# Substitutions in a minibinder against a Paraburkholderia phasin domain-containing protein

The starting design is a 70-residue, three-helix minibinder that lies against a helical surface of a phasin domain-containing protein from Paraburkholderia.

Target sequence: MSAFTLEQFIASHRANIATLFTLTDQIFDGYSKLVELNLAAARTSRAESAKLSQEILSCTTPEELLARHTSQLQPASEQVLTYASHLRDIVRDTQSKWMKTVEAQHESKTRYASNS

Starting design: MREKFERARNKFIEAISNPDSDPEEAAAEFFDDLEELGVLIIKDERQIEIFYEIMLGIAKELLGIARALS

Computed backbone of the complex, before any changes:
């Protein structure tokens, strides 16, 4: 194998290994962000439940108790929409980084083939 | 979880470094390992197919190298 051909072979091997690690790391990074999102959501839910329980115990009338329960509906729905927005962002960002890596890998290989 | 993920990736690398391996089997096994771990958060079938095709392409190139050296 000539030195020029060997150089192209080594460059292609390194590019493939780099692409494998980059793509798989991007997938795992997306998963890790999802785990962090779910953990943050769980902590928020626990804190809100504790706060609500304390507020209910301080209510002195049935009217106060009903108003407290009703007031939880809008914040709860906002928490769901916020979670869904973050989830969508994580997936979209992961897909975008992944596609950029694929495009860079393809362009790099095309450039090497042209120069040989 | 990272440890299990890295073991699955290392298993794939070992498979594609063995000239007796089948690249389609190696890529399919790697994909199955990632799915079993639950780390594939992308659910779009088209993106999943592209991911598999790229892994298969990498496996074929690296096995070609391993077979040439054997």
């Amino acid at each position: 194998m000539s030195a020029f051909t060997l150089e192209q072979f080594i460059a292609s091997h390194r590019a493939n290994i780099a692409t494998l690690f980059t793509l798989t790391d991007q997938i795992f990074d997306g998963y890790s962000k999802l785990v962090e999102l779910n953990l943050a959501a769980a902590r928020t839910s626990r804190a809100e439940s504790a706060k609500l329980s304390q507020e209910i115990l301080s209510c002195t009338t049935p009217e106060e108790l009903l108003a407290r329960h009703t007031s939880q509906l809008q914040p709860a729905s906002e928490q769901v929409l916020t979670y869904a927005s973050h989830l969508r962002d994580i997936v979209r960002d992961t897909q975008s980084k992944w596609m950029k890596t694929v495009e860079a890998q393809h362009e790099s290989k095309t450039r090497y083939a042209s120069n040989s | 979880m990272r440890e299990k993920f890295e073991r699955a990736r290392n298993k794939f690398i070992e498979a594609i470094s063995n000239p007796d391996s089948d690249p389609e089997e190696a890529a399919a096994e790697f994909f199955d390992d990632l799915e079993e771990l639950g780390v594939l958060i992308i659910k779009d079938e088209r993106q999943i197919e592209i991911f598999y095709e790229i892994m298969l392409g990498i496996a074929k190139e690296l096995l070609g190298i391993a077979r040439a050296l054997s």

Binder helix 1 runs along target L20, F21, T24 and F28, and the loop after helix 2 sits by target Y31, L34 and Q95. Helix 3 stretches from target W98 to target H13 and F9. All structures and binding effects here are computed predictions, not laboratory measurements. Each round is compared with the working design, the best variant so far.

## Round 1: V39I/I41N

In the binder loop, V39 rests on target F28 and Y31, and I41 on target G30, Y31 and L34. The predicted effect of V39I/I41N is strongly negative, and the starting design stays. No reliable pose emerges. A polar asparagine may suit this nonpolar patch poorly, but neither substitution is tested alone.

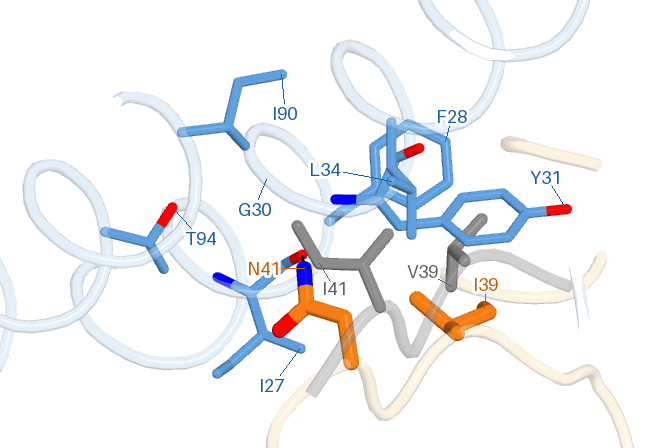
V39I/I41N near target F28, Y31 and L34, with old side chains gray, new ones orange and target residues blue. These views use one predicted model apiece and draw its polar contacts as dashes; the text follows the consensus of the predictions, so the two can differ.

## Round 2: F12I/E61Y

Binder F12 in helix 1 touches target L20, while E61 in helix 3 hydrogen-bonds to target N16 and forms a salt bridge with target K109. F12I/E61Y is expected to reduce affinity sharply and is dropped. The variant cannot be placed with confidence; losing the ring at 12, the charge at 61 or both could be responsible.

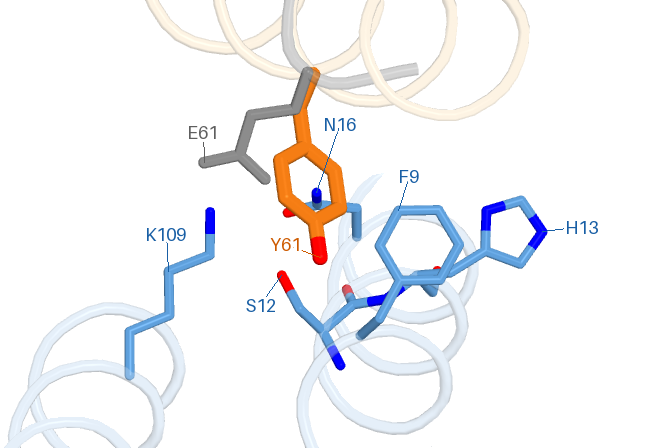
E61Y laid onto the earlier pose, near target H13, N16 and K109.

## Round 3: M1L/I50V

The binder's N-terminal M1 lies against target F28 and Y31, and I50 in helix 3 meets target W98. M1L/I50V has a strongly negative predicted effect and is not kept. With the pose uncertain, contacts cannot explain why such conservative changes cost so much.

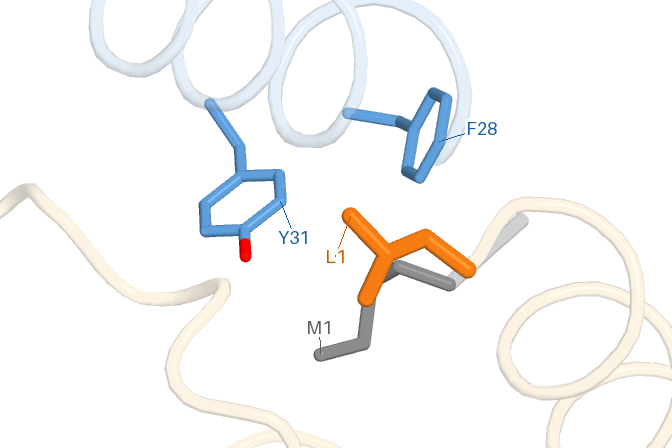
M1L beside target F28 and Y31.

## Round 4: E61A

E61A alone removes the binder carboxylate that pairs with target N16 and K109. It is expected to reduce affinity, so glutamate stays. There is no dependable pose, but the result suggests that these polar contacts help position helix 3.

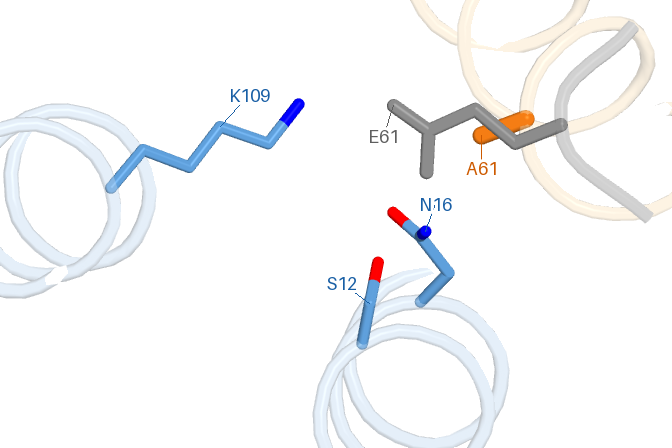
E61A near target S12, N16 and K109.

## Round 5: D44S/L62E

Binder loop residue D44 has no steady partner, while L62 in helix 3 leans on target H13. The predicted effect of D44S/L62E is strongly positive, and this becomes the working design.

S44 also lacks a steady partner, but E62 lies against target H13 and N16 and hydrogen-bonds to both. A carboxylate can accept hydrogen bonds from histidine and asparagine, which leucine cannot. That is a plausible source of the gain, although D44S may contribute.

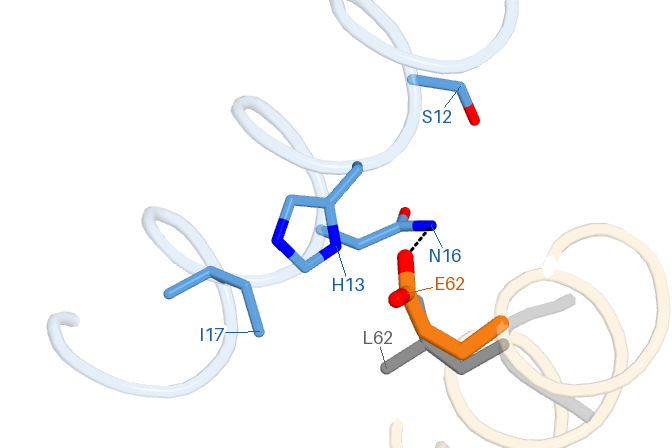
L62E beside target H13 and N16.

## Round 6: K43L

K43L replaces a binder loop lysine that makes no lasting contact with the target. The substitution is expected to enhance affinity and joins the working design.

L43 settles against target I27 and W98, probably burying nonpolar surface that a charged lysine covers poorly. Neighboring contacts shift too, with binder I42 now reaching target G30 and L34.

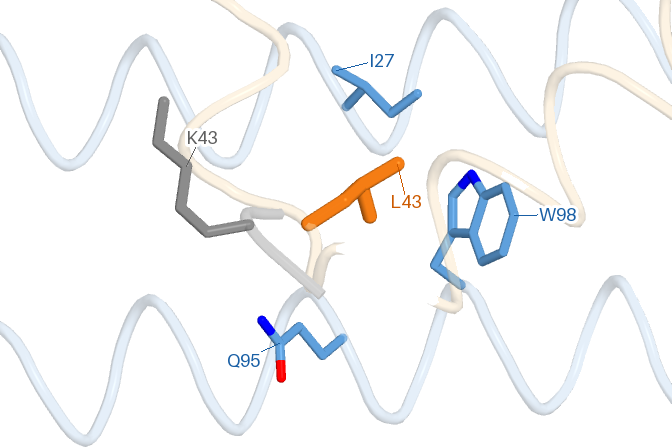
K43L near target I27, Q95 and W98, with the old binder laid onto the new pose.

## Round 7: I50M

Binder I50 now touches target W98 and M99. I50M is predicted to be neutral and is not adopted. Methionine keeps both partners, so a flexible nonpolar chain seems to serve as well as a branched one.

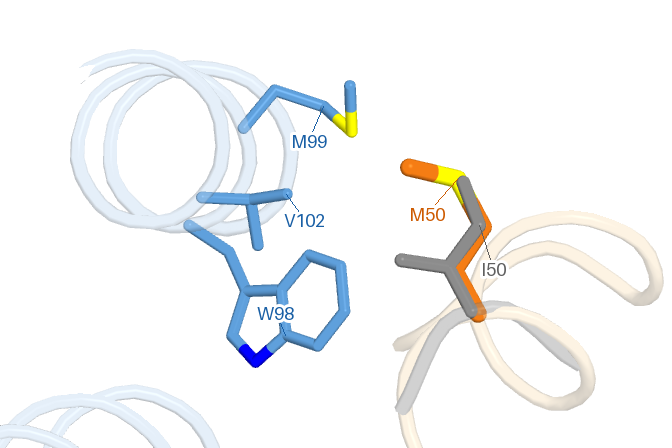
I50M beside target W98, M99 and V102.

## Round 8: L43G/Q47K

Binder L43 covers target I27 and W98. Q47 in helix 3 touches target Q95, W98 and M99 and hydrogen-bonds to the Q95 backbone. L43G/Q47K is expected to reduce affinity greatly, and the working design stands.

G43 has no steady contact, and K47 retains target Q95 and W98 without the hydrogen bond. Binder I42 also loses its backbone bond to target Q95. Lost packing and a looser loop are likely causes, though the lysine may share the blame.

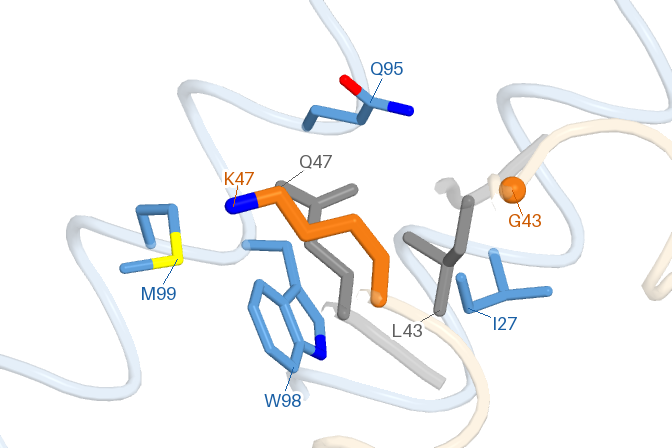
L43G/Q47K near target I27, Q95, W98 and M99.

## Round 9: I42V/I58L

Binder I42 nestles among target I27, G30, L34, V91 and T94, while I58 in helix 3 meets target N16 and T19. Predicted affinity is about the same with I42V/I58L, which is set aside. V42 trades target V91 for Y31, and L58 trades target T19 for L20, apparently an even exchange overall.

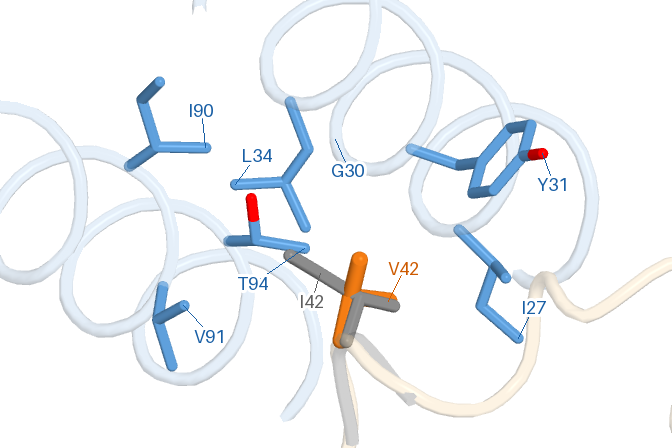
I42V among target I27, Y31, L34, V91 and T94.

## Round 10: I41V/I42V

I41V/I42V shortens two binder loop residues: I41, on target Y31, and I42, between target I27 and T94. The predicted effect is neutral, and both isoleucines stay. V41 only grazes target L34, but V42 keeps most of the packing and the backbone bond to target Q95, which may suffice.

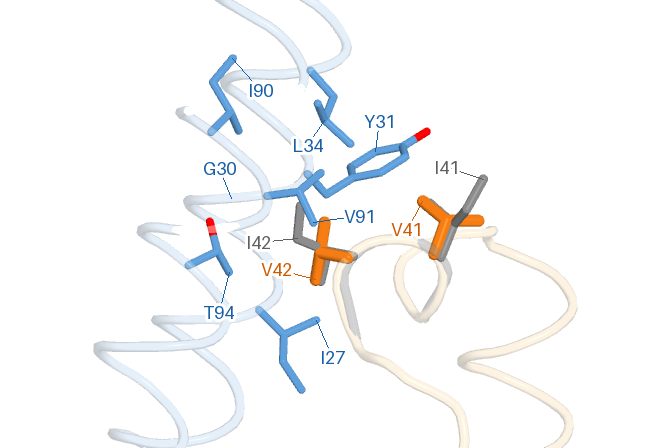
I41V/I42V near target I27, Y31, L34 and T94.

## Round 11: Q47V

Q47V removes the binder amide that bonds to the target Q95 backbone beside W98 and M99. Little change in affinity is expected, and Q47 is retained. V47 still touches target Q95 and W98, while binder S44 gains hydrogen bonds to Q95 that may compensate. This tolerance hints that the loss in round 8 comes from G43 or the added charge.

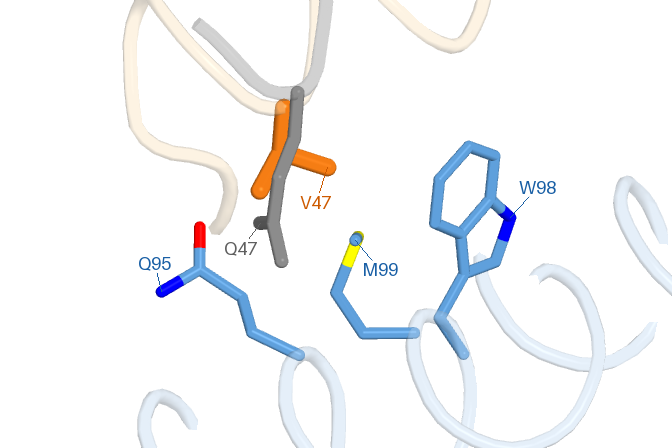
Q47V beside target Q95, W98 and M99.

## Round 12: F5H/E61K

Binder F5 in helix 1 rests on target T24 and F28, and E61 now hydrogen-bonds to target S12. For F5H/E61K the predicted effect is negative, so the pair is dropped.

H5 keeps both partners and adds a hydrogen bond to target T24, whereas K61 merely brushes target F9, S12 and N16. A preference for glutamate at 61 would agree with round 4, but the more polar ring at 5 could also matter.

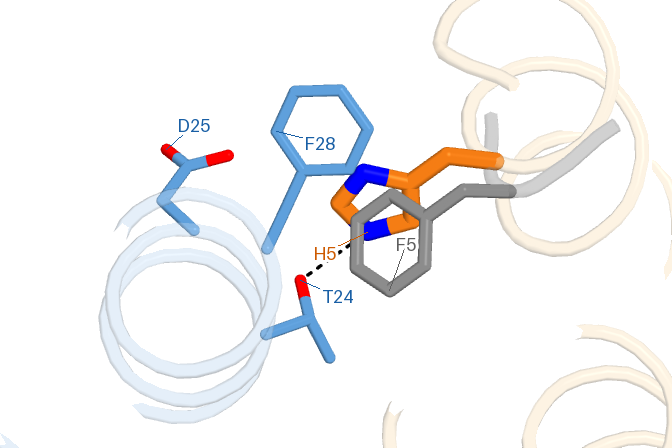
F5H near target T24, D25 and F28.

## Round 13: I58K

I58K puts a charge where binder I58 touches target N16 and T19. It is expected to reduce affinity and is not carried forward. K58 keeps those partners and hydrogen-bonds to N16, but binder E61 loses its bond to target S12, and binder E62 its packing against target N16. The lysine may disturb the neighboring polar network more than its own bond repays.

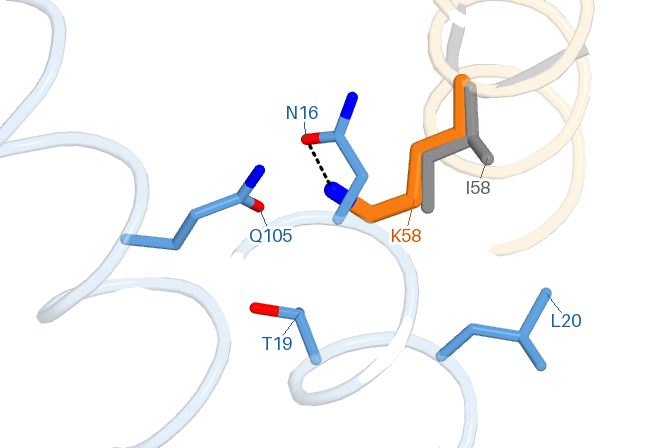
I58K beside target N16, T19 and L20.

## Round 14: F51Y/E62D

In binder helix 3, F51 contacts target T24, I27 and W98, and E62 bonds to target H13 and N16. F51Y/E62D has a negative predicted effect, leaving the working design unchanged.

Y51 hydrogen-bonds to target T24, while binder R9 loses its own bond to T24 and its salt bridge with target D25. The shorter D62 reaches only target H13. Competition for the threonine or the reduced reach could each explain the result.

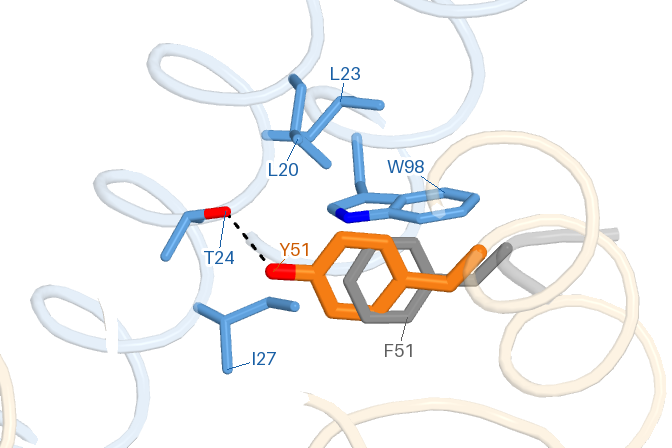
F51Y among target L20, T24, I27 and W98.

## Round 15: N10S/I42V

Binder N10 in helix 1 has no stable target contact, while I42 sits by target I27, L34 and V91. N10S/I42V leaves predicted affinity essentially level and is not kept. S10 stays free, and V42 gives up target L34 and V91 while gaining Y31, again suggesting some latitude in loop packing.

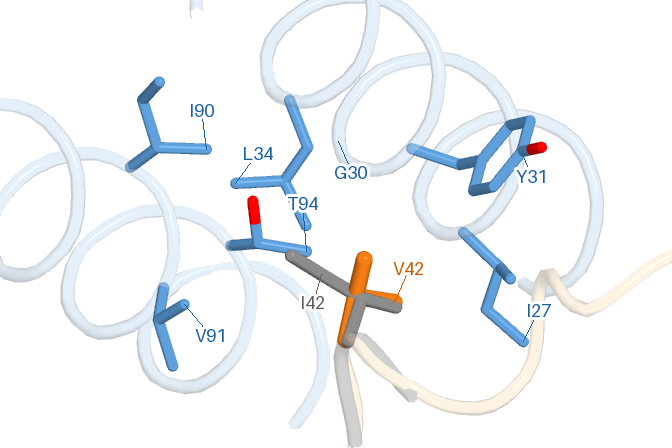
I42V near target I27, G30, Y31 and T94.

## Round 16: V39I/I42V

Binder V39 now touches target I27 and Y31, next to the site that I42 fills. The predicted effect of V39I/I42V is neutral, so the working design holds. I39 keeps both partners, and V42 again swaps target V91 for Y31. This points toward I41N as the problem in round 1, although the surrounding design differs.

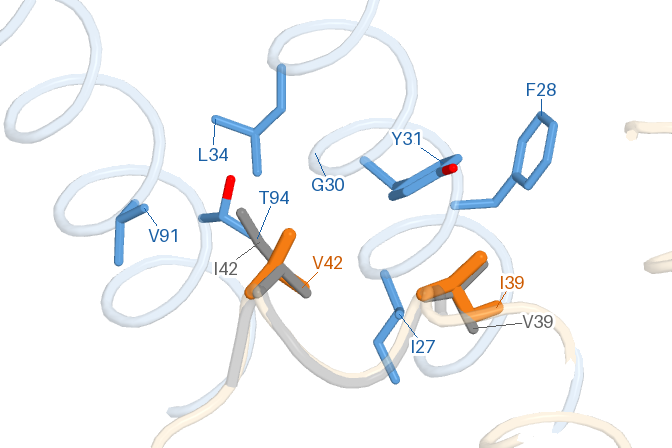
V39I/I42V near target I27, Y31, L34 and T94.

## Round 17: A68R

Near the end of binder helix 3, A68 touches target F9. No appreciable change in affinity is expected from A68R, and alanine remains. R68 contacts the same ring without forming a salt bridge, so its charge seems to add little.

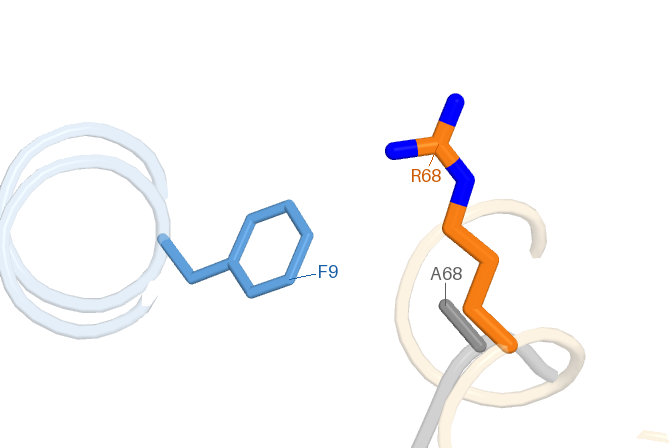
A68R beside target F9.

## Round 18: R9I/F51V

Binder R9 lies on target F21, hydrogen-bonds to T24 and pairs with D25, while binder F51 meets target T24, I27 and W98. R9I/F51V is expected to reduce affinity substantially and is rejected.

I9 touches target F21 and T24 but cannot make the polar bonds, and V51 no longer reaches T24. Binder I42 and Q47 also lose their hydrogen bonds to target Q95. Either substitution could be loosening the middle of the interface.

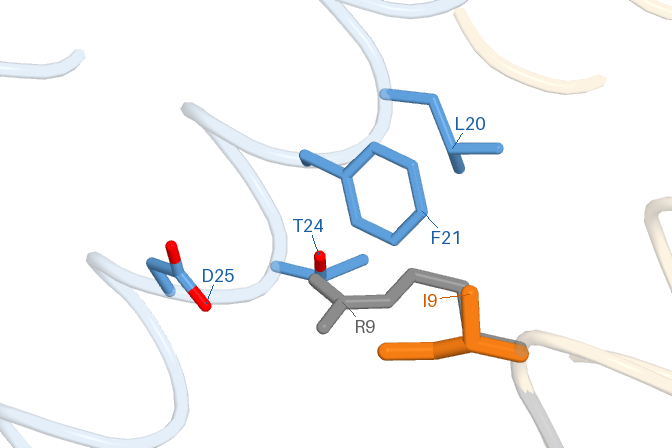
R9I near target F21, T24 and D25.

## The final design: K43L/D44S/L62E

The best design overall is the working design from round 6, with a predicted affinity far above that of the start.

Final sequence: MREKFERARNKFIEAISNPDSDPEEAAAEFFDDLEELGVLIILSERQIEIFYEIMLGIAKEELGIARALS

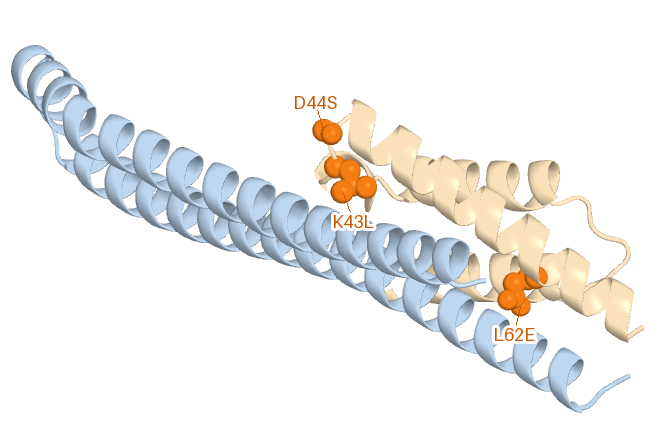
The final complex, with the target pale blue, the binder pale orange and the K43L, D44S and L62E side chains as orange spheres.

## What this target wants from a binder

The predictions favor nonpolar side chains over target I27 and W98, most clearly leucine at binder position 43, alongside F51. At the polar patch of target S12, H13 and N16, they favor glutamates at binder positions 61 and 62, with a nonpolar residue at 58. Binder R9 supplies the bonds to target T24 and D25. The evidence for positions 9, 51 and 62 comes only from paired substitutions.

Binder positions 39, 41, 42, 50 and 58 tolerate similar nonpolar residues without predicted gain, and 10, 47 and 68 accept the replacements tried. The predictions argue against removing the carboxylate at 61 or placing lysine at 58. Paired results also suggest avoiding glycine at 43, asparagine at 41, a shorter acid at 62, and replacement of R9 or F51.